Q: The target is a hemerythrin-like domain-containing protein from Herminiimonas.

Target sequence: MTTINAYLNADHPSCDTPFSELEDHARAGNWRQTKETFLTLQQALEQHLGMEEELLFPAFEKITGNRNGPTGIMRMEHGLIRNILVRMAYALAQRDAADFLHHADTLLTTLQQHNLKEVNILRLMADCILLSKHVDIIDATTPRTAVSA

Starting minibinder sequence: MEKEIKKIYNNYTVDEAMKELKRLVKEYLDSVKKGEDKKKLVKIFEKILAFFIVAVFYLFYMQNNMPPDDKELYQYILENRDILIKIKKELLQ

This is the structural model for those sequences.
Amino acid sequence: MTTINAYLNADHPSCDTPFSELEDHARAGNWRQTKETFLTLQQALEQHLGMEEELLFPAFEKITGNRNGPTGIMRMEHGLIRNILVRMAYALAQRDAADFLHHADTLLTTLQQHNLKEVNILRLMADCILLSKHVDIIDATTPRTAVSA
Amino acid sequence: MEKEIKKIYNNYTVDEAMKELKRLVKEYLDSVKKGEDKKKLVKIFEKILAFFIVAVFYLFYMQNNMPPDDKELYQYILENRDILIKIKKELLQ
Repeated sequence: MTTINAYLNADHPSCDTPFSELEDHARAGNWRQTKETFLTLQQALEQHLGMEEELLFPAFEKITGNRNGPTGIMRMEHGLIRNILVRMAYALAQRDAADFLHHADTLLTTLQQHNLKEVNILRLMADCILLSKHVDIIDATTPRTAVSA
Repeated sequence: MEKEIKKIYNNYTVDEAMKELKRLVKEYLDSVKKGEDKKKLVKIFEKILAFFIVAVFYLFYMQNNMPPDDKELYQYILENRDILIKIKKELLQ
């Protein structure tokens, strides 16, 4: 299981460069390359969203006792992102460039707004979790580190 | 911690919580200067952390329901986060 420290040290995916390539391929009707770039983007997004939903959000919800606060909002935004990805996959299967590019533009806007909040807020959330963990350890006055005292 | 966060959230406005956070940080620093024992320092830190978590809660709520004048709150939270990280390191020594 990935620790919170490993999450904080992992690179967070940027969508800007692959997104530009994705749109160029779809605009040109290069459906093989559109599919390959889309699946790569989708996999990177799902890995990132899944780690947050499986590790970060549950840990924060446990500390606060609240599922309807920041993590609830972030989970709802993840749902919006996934819905757009589904629409893009359908447009790709239909080779409908206009519909694909429309949803890609919506995804880009949604991700930009989400990422502005996410970069700073998820870091603060992870910091809260890690700070809380160390509080539990500090409160234990065990003699383990005080053997010579 | 869950109980303390809920109590703060129900009984403090944003401004009151931020004021209390500032007061508690000062109390911690004064207690270090006085040479107070680690058990007291840990208790003050637990209170600071509870108020800090509530402040992060308020930042999230404001960003989703208010205009973007929350940059000052965000910067204030970052400053207190750095102080908390330093305090944690000192307490774990």

A: Every structure and binding effect here is computed rather than measured.

Q: Does methionine in place of the binder's Phe57 weaken or strengthen the association?

A: It strengthens it, as predicted, and is carried forward. The phenylalanine lies against the target's Phe60, Thr64, Asn66 and Pro70, while methionine keeps only Phe60 and Thr64. The contacts alone don't explain the gain, though a flexible hydrophobic chain may fit more easily than a rigid ring.

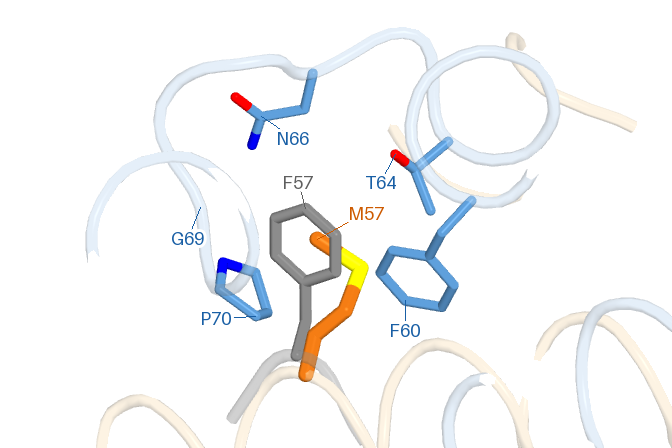
Methionine in place of Phe57 near target Phe60, Thr64 and Pro70, with the old side chain gray, the new one orange and target residues blue. Here and below, any dashes link polar atoms that lie close in one sampled model; the text counts only contacts that most of the models share.

Q: How does a binder with glutamine in place of Lys6, phenylalanine in place of Tyr61 and valine in place of Lys88 stack up against the parent sequence?

A: Far behind in predicted binding, with no reliable pose. In the parent, Lys6 and Lys88 hydrogen-bond to the target's backbone at Gly65 and Leu130 respectively, while Tyr61 has no steady contact. Valine cannot make such a side-chain bond, but no substitution can be singled out.

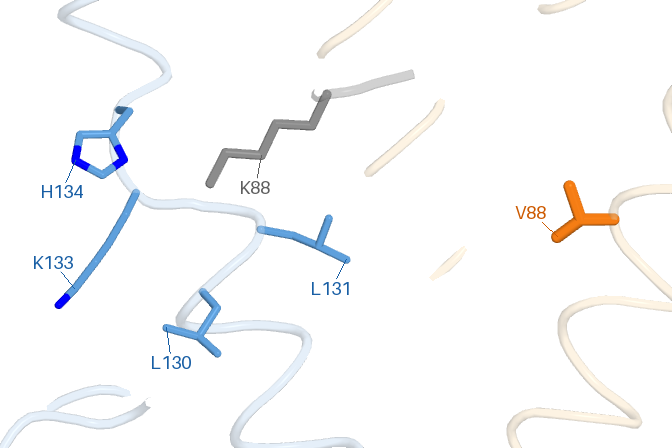
Valine in place of Lys88, overlaid on the parent pose near target Leu130 and Leu131.

Q: With arginine in place of Lys39 and lysine in place of Glu46, would the binder hold the target more weakly or more strongly?

A: More strongly, most likely, and both enter the parent sequence. Glu46 sits near the like charge of the target's Asp139, and Lys39 makes no lasting contact. Both new residues form salt bridges with Asp139, and the arginine also hydrogen-bonds to the backbone of target Thr142. Turning repulsion into attraction plausibly helps, though the credit is shared.

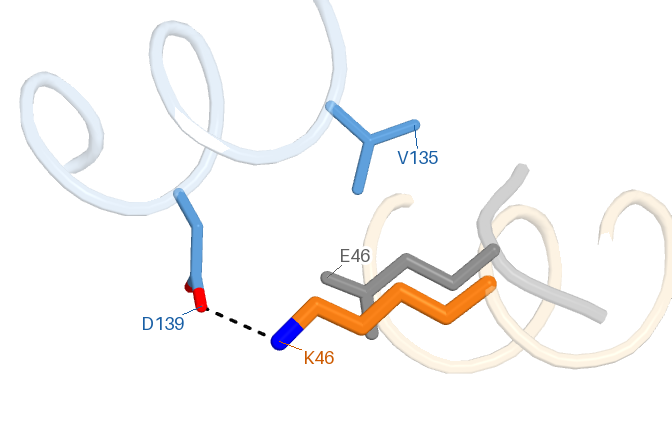
Lysine in place of Glu46, beside target Val135 and Asp139.

Q: Is leucine in place of the binder's Gln63 likely to hurt the interaction?

A: Yes, it likely hurts badly, and the complex is no longer modelled with confidence. Gln63 only grazes the target's Lys117 and Ile121, which hardly explains so large a loss. Its polar amide may suit this spot better than a branched hydrocarbon. The parent stays.

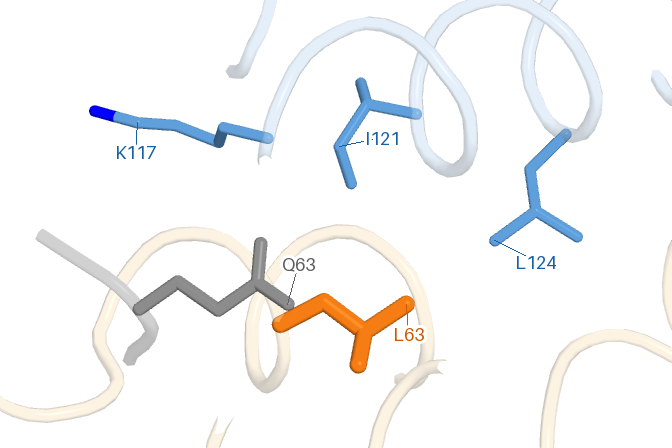
Leucine in place of Gln63, overlaid on the parent pose near target Lys117 and Ile121.

Q: Is lysine in place of the binder's Gln75 expected to increase affinity?

A: No, essentially no change is expected. Neither side chain touches the target consistently, so the added charge presumably has no partner. The parent keeps glutamine.

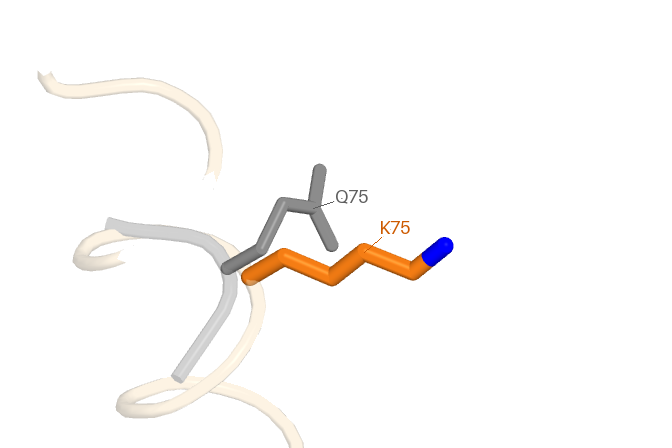
Lysine in place of Gln75, with no target residue close enough to draw.

Q: Does pairing leucine in place of Gln63 with valine in place of Lys88 weaken or strengthen the association?

A: It greatly weakens the predicted association, leaving the binder's placement uncertain. The parent's Gln63 brushes target Lys117 and Ile121, and its Lys88 rests on target Leu131 and His134. The leucine causes a large loss alone, so this step says little about the valine.

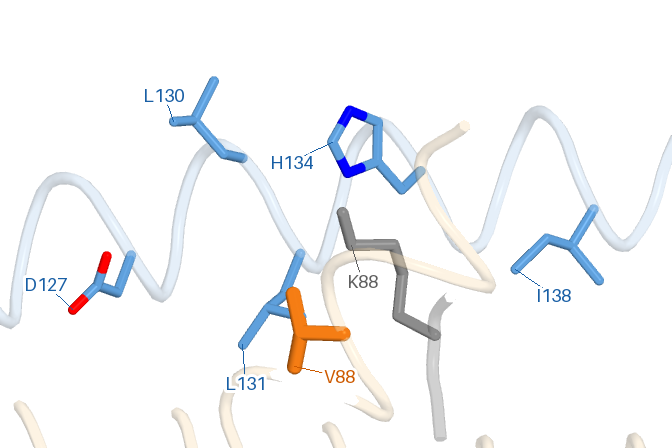
Valine in place of Lys88, overlaid on the parent pose near target Leu131 and His134.

Q: How does a binder with glutamate in place of Lys33, lysine in place of Phe45 and methionine in place of Tyr58 compare with the parent sequence?

A: It falls far behind in the prediction, without a dependable pose. Of the original residues, only Phe45 steadily touches the target, at Val135. Losing that hydrophobic contact could matter, but so could effects of the other substitutions on the binder's own fold.

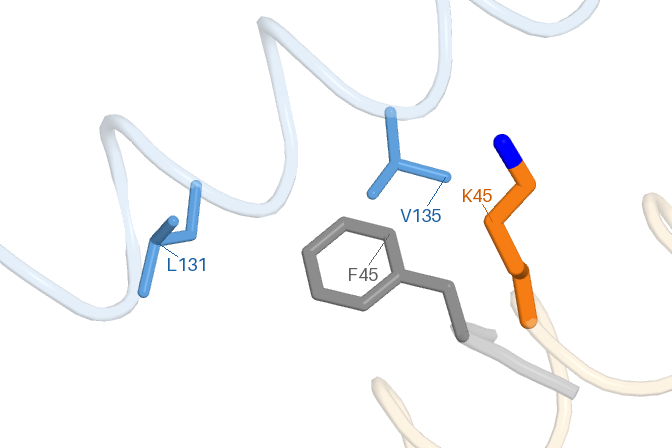
Lysine in place of Phe45, overlaid on the parent pose near target Leu131 and Val135.

Q: Would isoleucine in place of the binder's Phe52 make binding weaker or stronger?

A: Much weaker, most likely, and no convincing complex emerges. Phe52 covers the target's Cys128. Isoleucine is also hydrophobic, but shorter and branched near the backbone, which suggests that reach and shape matter here. Phenylalanine stays.

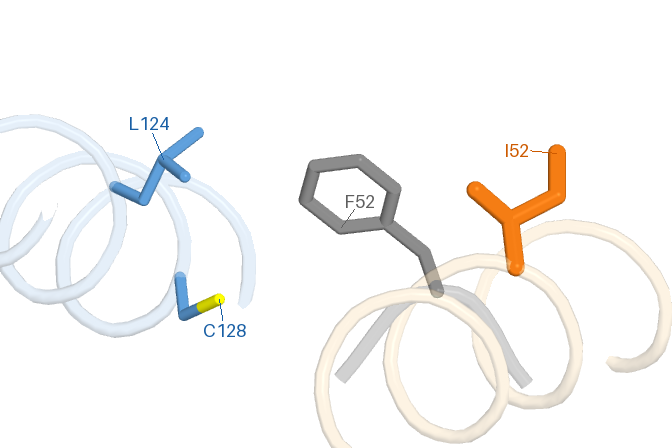
Isoleucine in place of Phe52, overlaid on the parent pose near target Leu124 and Cys128.

Q: Are arginine in place of Lys38, methionine in place of Leu91 and phenylalanine in place of Leu92 likely to hurt the interaction?

A: Yes, they likely hurt severely, and the pose becomes unreliable. The parent's Lys38 touches target Thr142, and both leucines nestle against target Ile138. Each substitution keeps its chemical class, so altered shape may be the trouble, though it is unclear where.

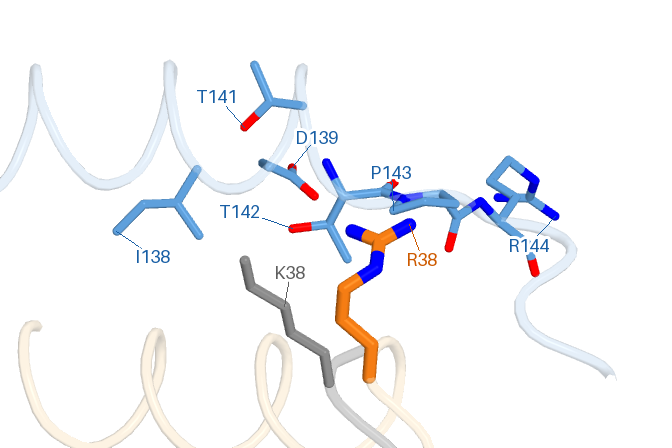
Arginine in place of Lys38, overlaid on the parent pose near target Asp139 and Thr142.

Q: Are lysine in place of Phe45 and phenylalanine in place of Tyr76 expected to increase the binder's affinity?

A: No, a large decrease is expected, with no well-defined placement. Phe45's contact with target Val135 is again at stake, while Tyr76 has no regular target partner. Lysine at 45 recurs in these losses, but never alone.

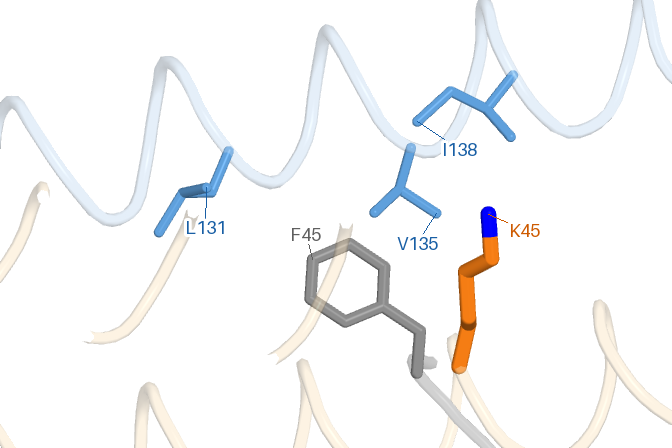
Lysine in place of Phe45, overlaid on the parent pose near target Val135 and Ile138.

Q: Do methionine in place of Val42 and valine in place of Leu92 weaken or strengthen the association?

A: They weaken it sharply in the prediction, which settles on no trustworthy pose. Both original binder residues lean on the target's Ile138. Lengthening one and shortening the other may spoil that fit, and either could be responsible.

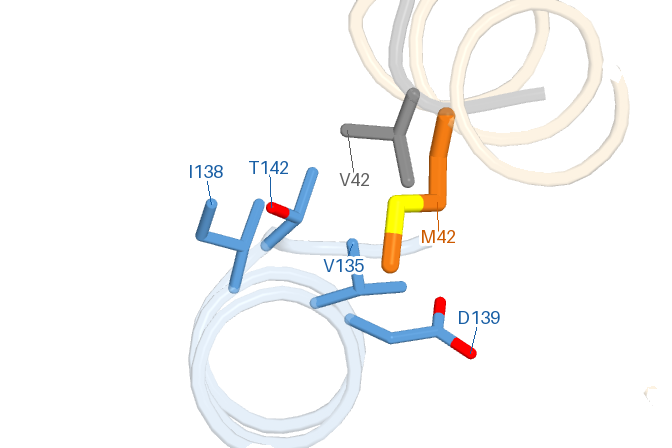
Methionine in place of Val42, overlaid on the parent pose near target Ile138 and Thr142.

Q: How does a binder with glutamine in place of Lys6, lysine in place of Phe45 and tyrosine in place of Ile85 stack up against the parent sequence?

A: Far ahead in predicted binding, and it becomes the parent. Ile85 only skims target Leu131, whereas tyrosine lies against target Arg123 and Leu124, a surface suited to a broad ring. Position 45 gives up target Val135, and its lysine hydrogen-bonds to target His134 and rests on Ile138. Position 6 loses its contact with target Gly65.

Gln6 and Lys45 both appear in earlier losing variants, so their effects may depend on their company. Tyr85 is the newcomer, but nothing isolates its contribution.

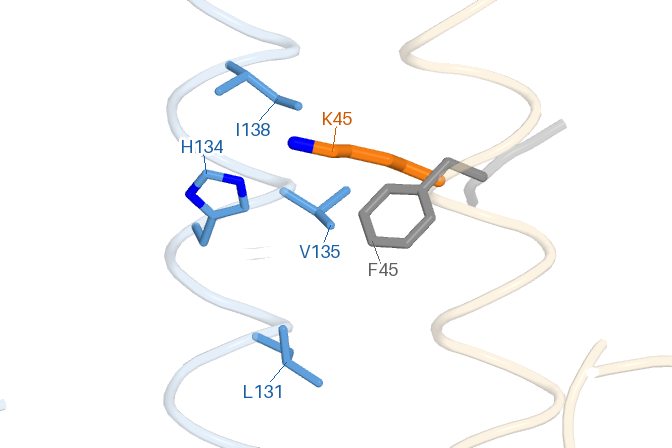
Lysine in place of Phe45, beside target His134, Val135 and Ile138.

Q: Would tyrosine in place of Leu49, valine in place of Tyr61 and valine in place of Tyr85 make binding weaker or stronger?

A: Much weaker, most likely, with the docking left in doubt. The parent's Leu49 fits against target Leu131, Ser132 and Val135, where tyrosine may crowd. Its Tyr61 now covers target Gly69, Pro70 and Ile73, and its Tyr85 covers target Arg123 and Leu124. Small valines probably cannot span those patches, but the effects are inseparable.

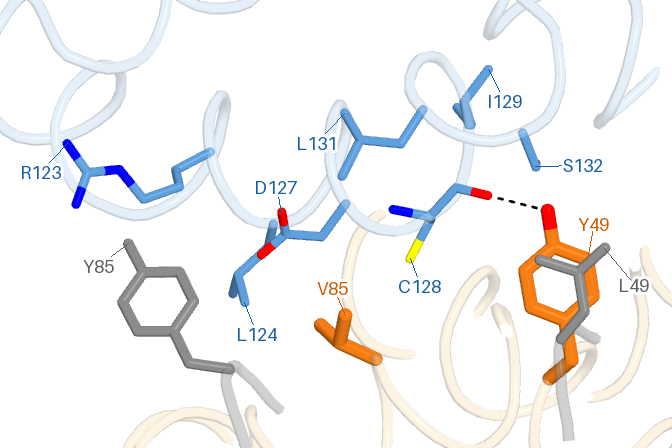
Tyrosine in place of Leu49 and valine in place of Tyr85, near target Arg123, Leu124, Leu131 and Ser132.

Q: Are leucine in place of Asp37, aspartate in place of Lys45 and isoleucine in place of Met57 likely to hurt the interaction?

A: Yes, a heavy loss is predicted, and no credible pose remains. The binder's Asp37 sits in a loop without steady target contact. Aspartate may be too short to replace Lys45 against target His134 and Ile138, and isoleucine may be too stiff for Met57's place on target Phe60 and Pro70. Neither explanation is tested separately.

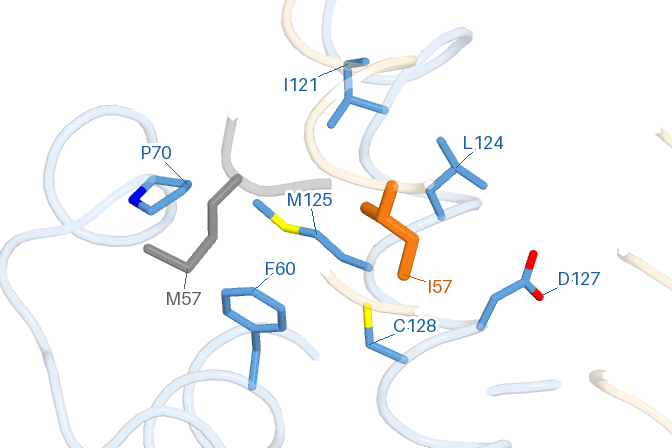
Isoleucine in place of Met57, overlaid on the parent pose near target Phe60 and Pro70.

Q: Are leucine in place of Glu2, tyrosine in place of Phe52 and tryptophan in place of Arg81 expected to increase affinity?

A: No, a steep decrease is expected, and the arrangement is uncertain. The parent's Glu2 touches target Thr64 and Gly65, its Phe52 sits on target Asp127, Cys128 and Leu131, and its Arg81 hydrogen-bonds to target Asn120. An added hydroxyl at 52 or a bulky ring at 81 could disturb these contacts, but the cause is unresolved.

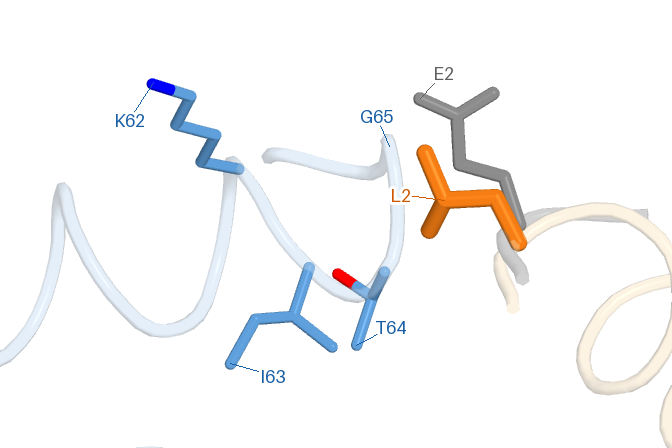
Leucine in place of Glu2, overlaid on the parent pose near target Thr64 and Gly65.

Q: Does glutamine in place of the binder's Phe60 weaken or strengthen the association?

A: It weakens the modelled association greatly, and the pose shifts. The ring sits among the target's Pro70, Ile73, Met74, Lys117 and Ile121. Glutamine instead hydrogen-bonds to target Glu52 and touches Leu56 and Leu122, while binder Lys45 loses its bond to target His134. The ring therefore seems to be a hydrophobic anchor, and it stays.

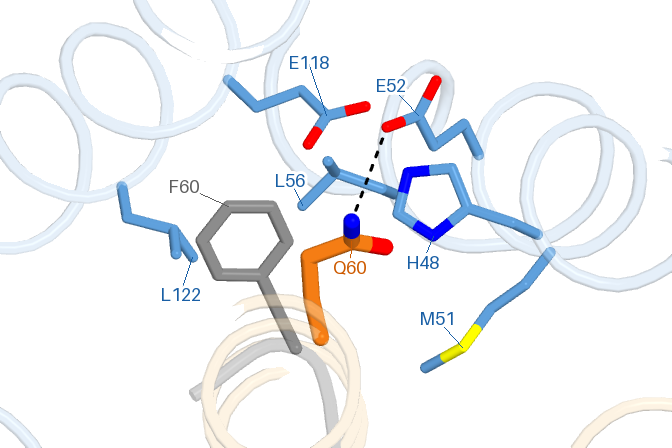
Glutamine in place of Phe60 near target Glu52, Leu56 and Leu122, with the old binder overlaid on the new pose.

Q: How does a binder with glutamate in place of Arg39, isoleucine in place of Phe52 and arginine in place of Tyr85 compare with the parent sequence?

A: It is predicted to trail far behind, with no secure pose. Glutamate would face target Asp139 with a like charge where Arg39 forms a salt bridge, and arginine at 85 could repel target Arg123. However, isoleucine at 52, over target Cys128, causes a large loss by itself in an earlier parent and might suffice here.

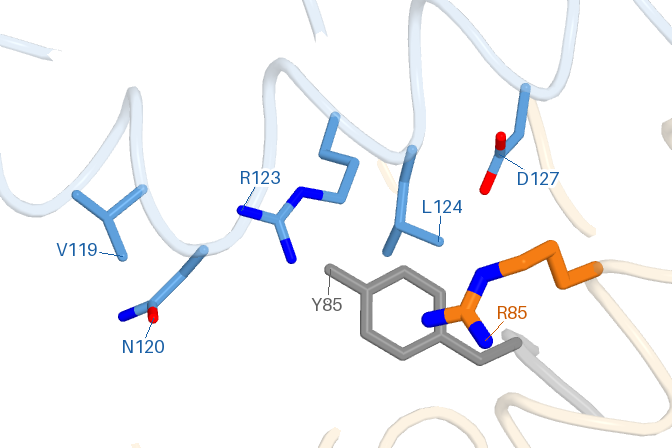
Arginine in place of Tyr85, overlaid on the parent pose near target Arg123 and Leu124.

Q: Which design is best overall?

A: The one carrying Gln6, Arg39, Lys45, Lys46, Met57 and Tyr85. It is predicted to bind far better than the start, with a confidently modelled interface.

Final sequence: MEKEIQKIYNNYTVDEAMKELKRLVKEYLDSVKKGEDKRKLVKIKKKILAFFIVAVMYLFYMQNNMPPDDKELYQYILENRDILYKIKKELLQ

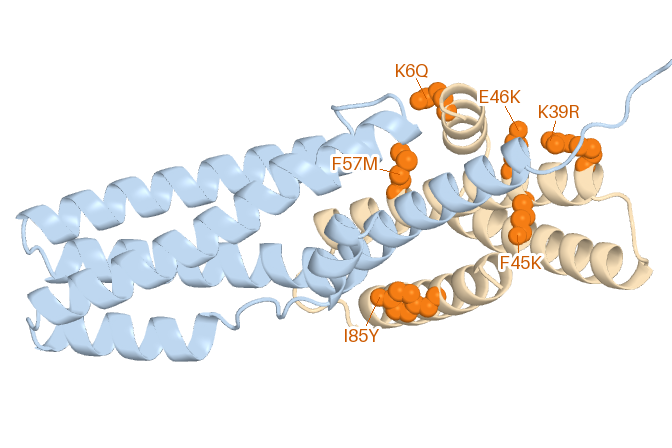
The final complex, with the target pale blue, the binder pale orange and side chains that differ from the start as orange spheres.

Q: What does this target want from a binder?

A: The predictions favor a well-fitted hydrophobic face along the binder's third helix. Single substitutions support phenylalanine at 60 against target Pro70, Met74 and Ile121, phenylalanine at 52 over target Cys128, and flexible methionine at 57 against target Phe60. They also support glutamine at 63, which in the final model hydrogen-bonds to target Asn120 and the backbone of Leu116.

On the evidence of combined substitutions, they favor positive charges at binder positions 39 and 46 facing target Asp139, and Lys45 by target His134 together with Tyr85 on target Arg123 and Leu124. The binder's Val42, Leu49, Tyr61, Arg81, Lys88, Leu91 and Leu92 also line the interface, though none is tested alone.

The predictions argue against trading the ring at 60 for a polar group, shrinking the ring at 52, putting leucine at 63 and, less directly, placing acidic side chains beside the target's Asp139.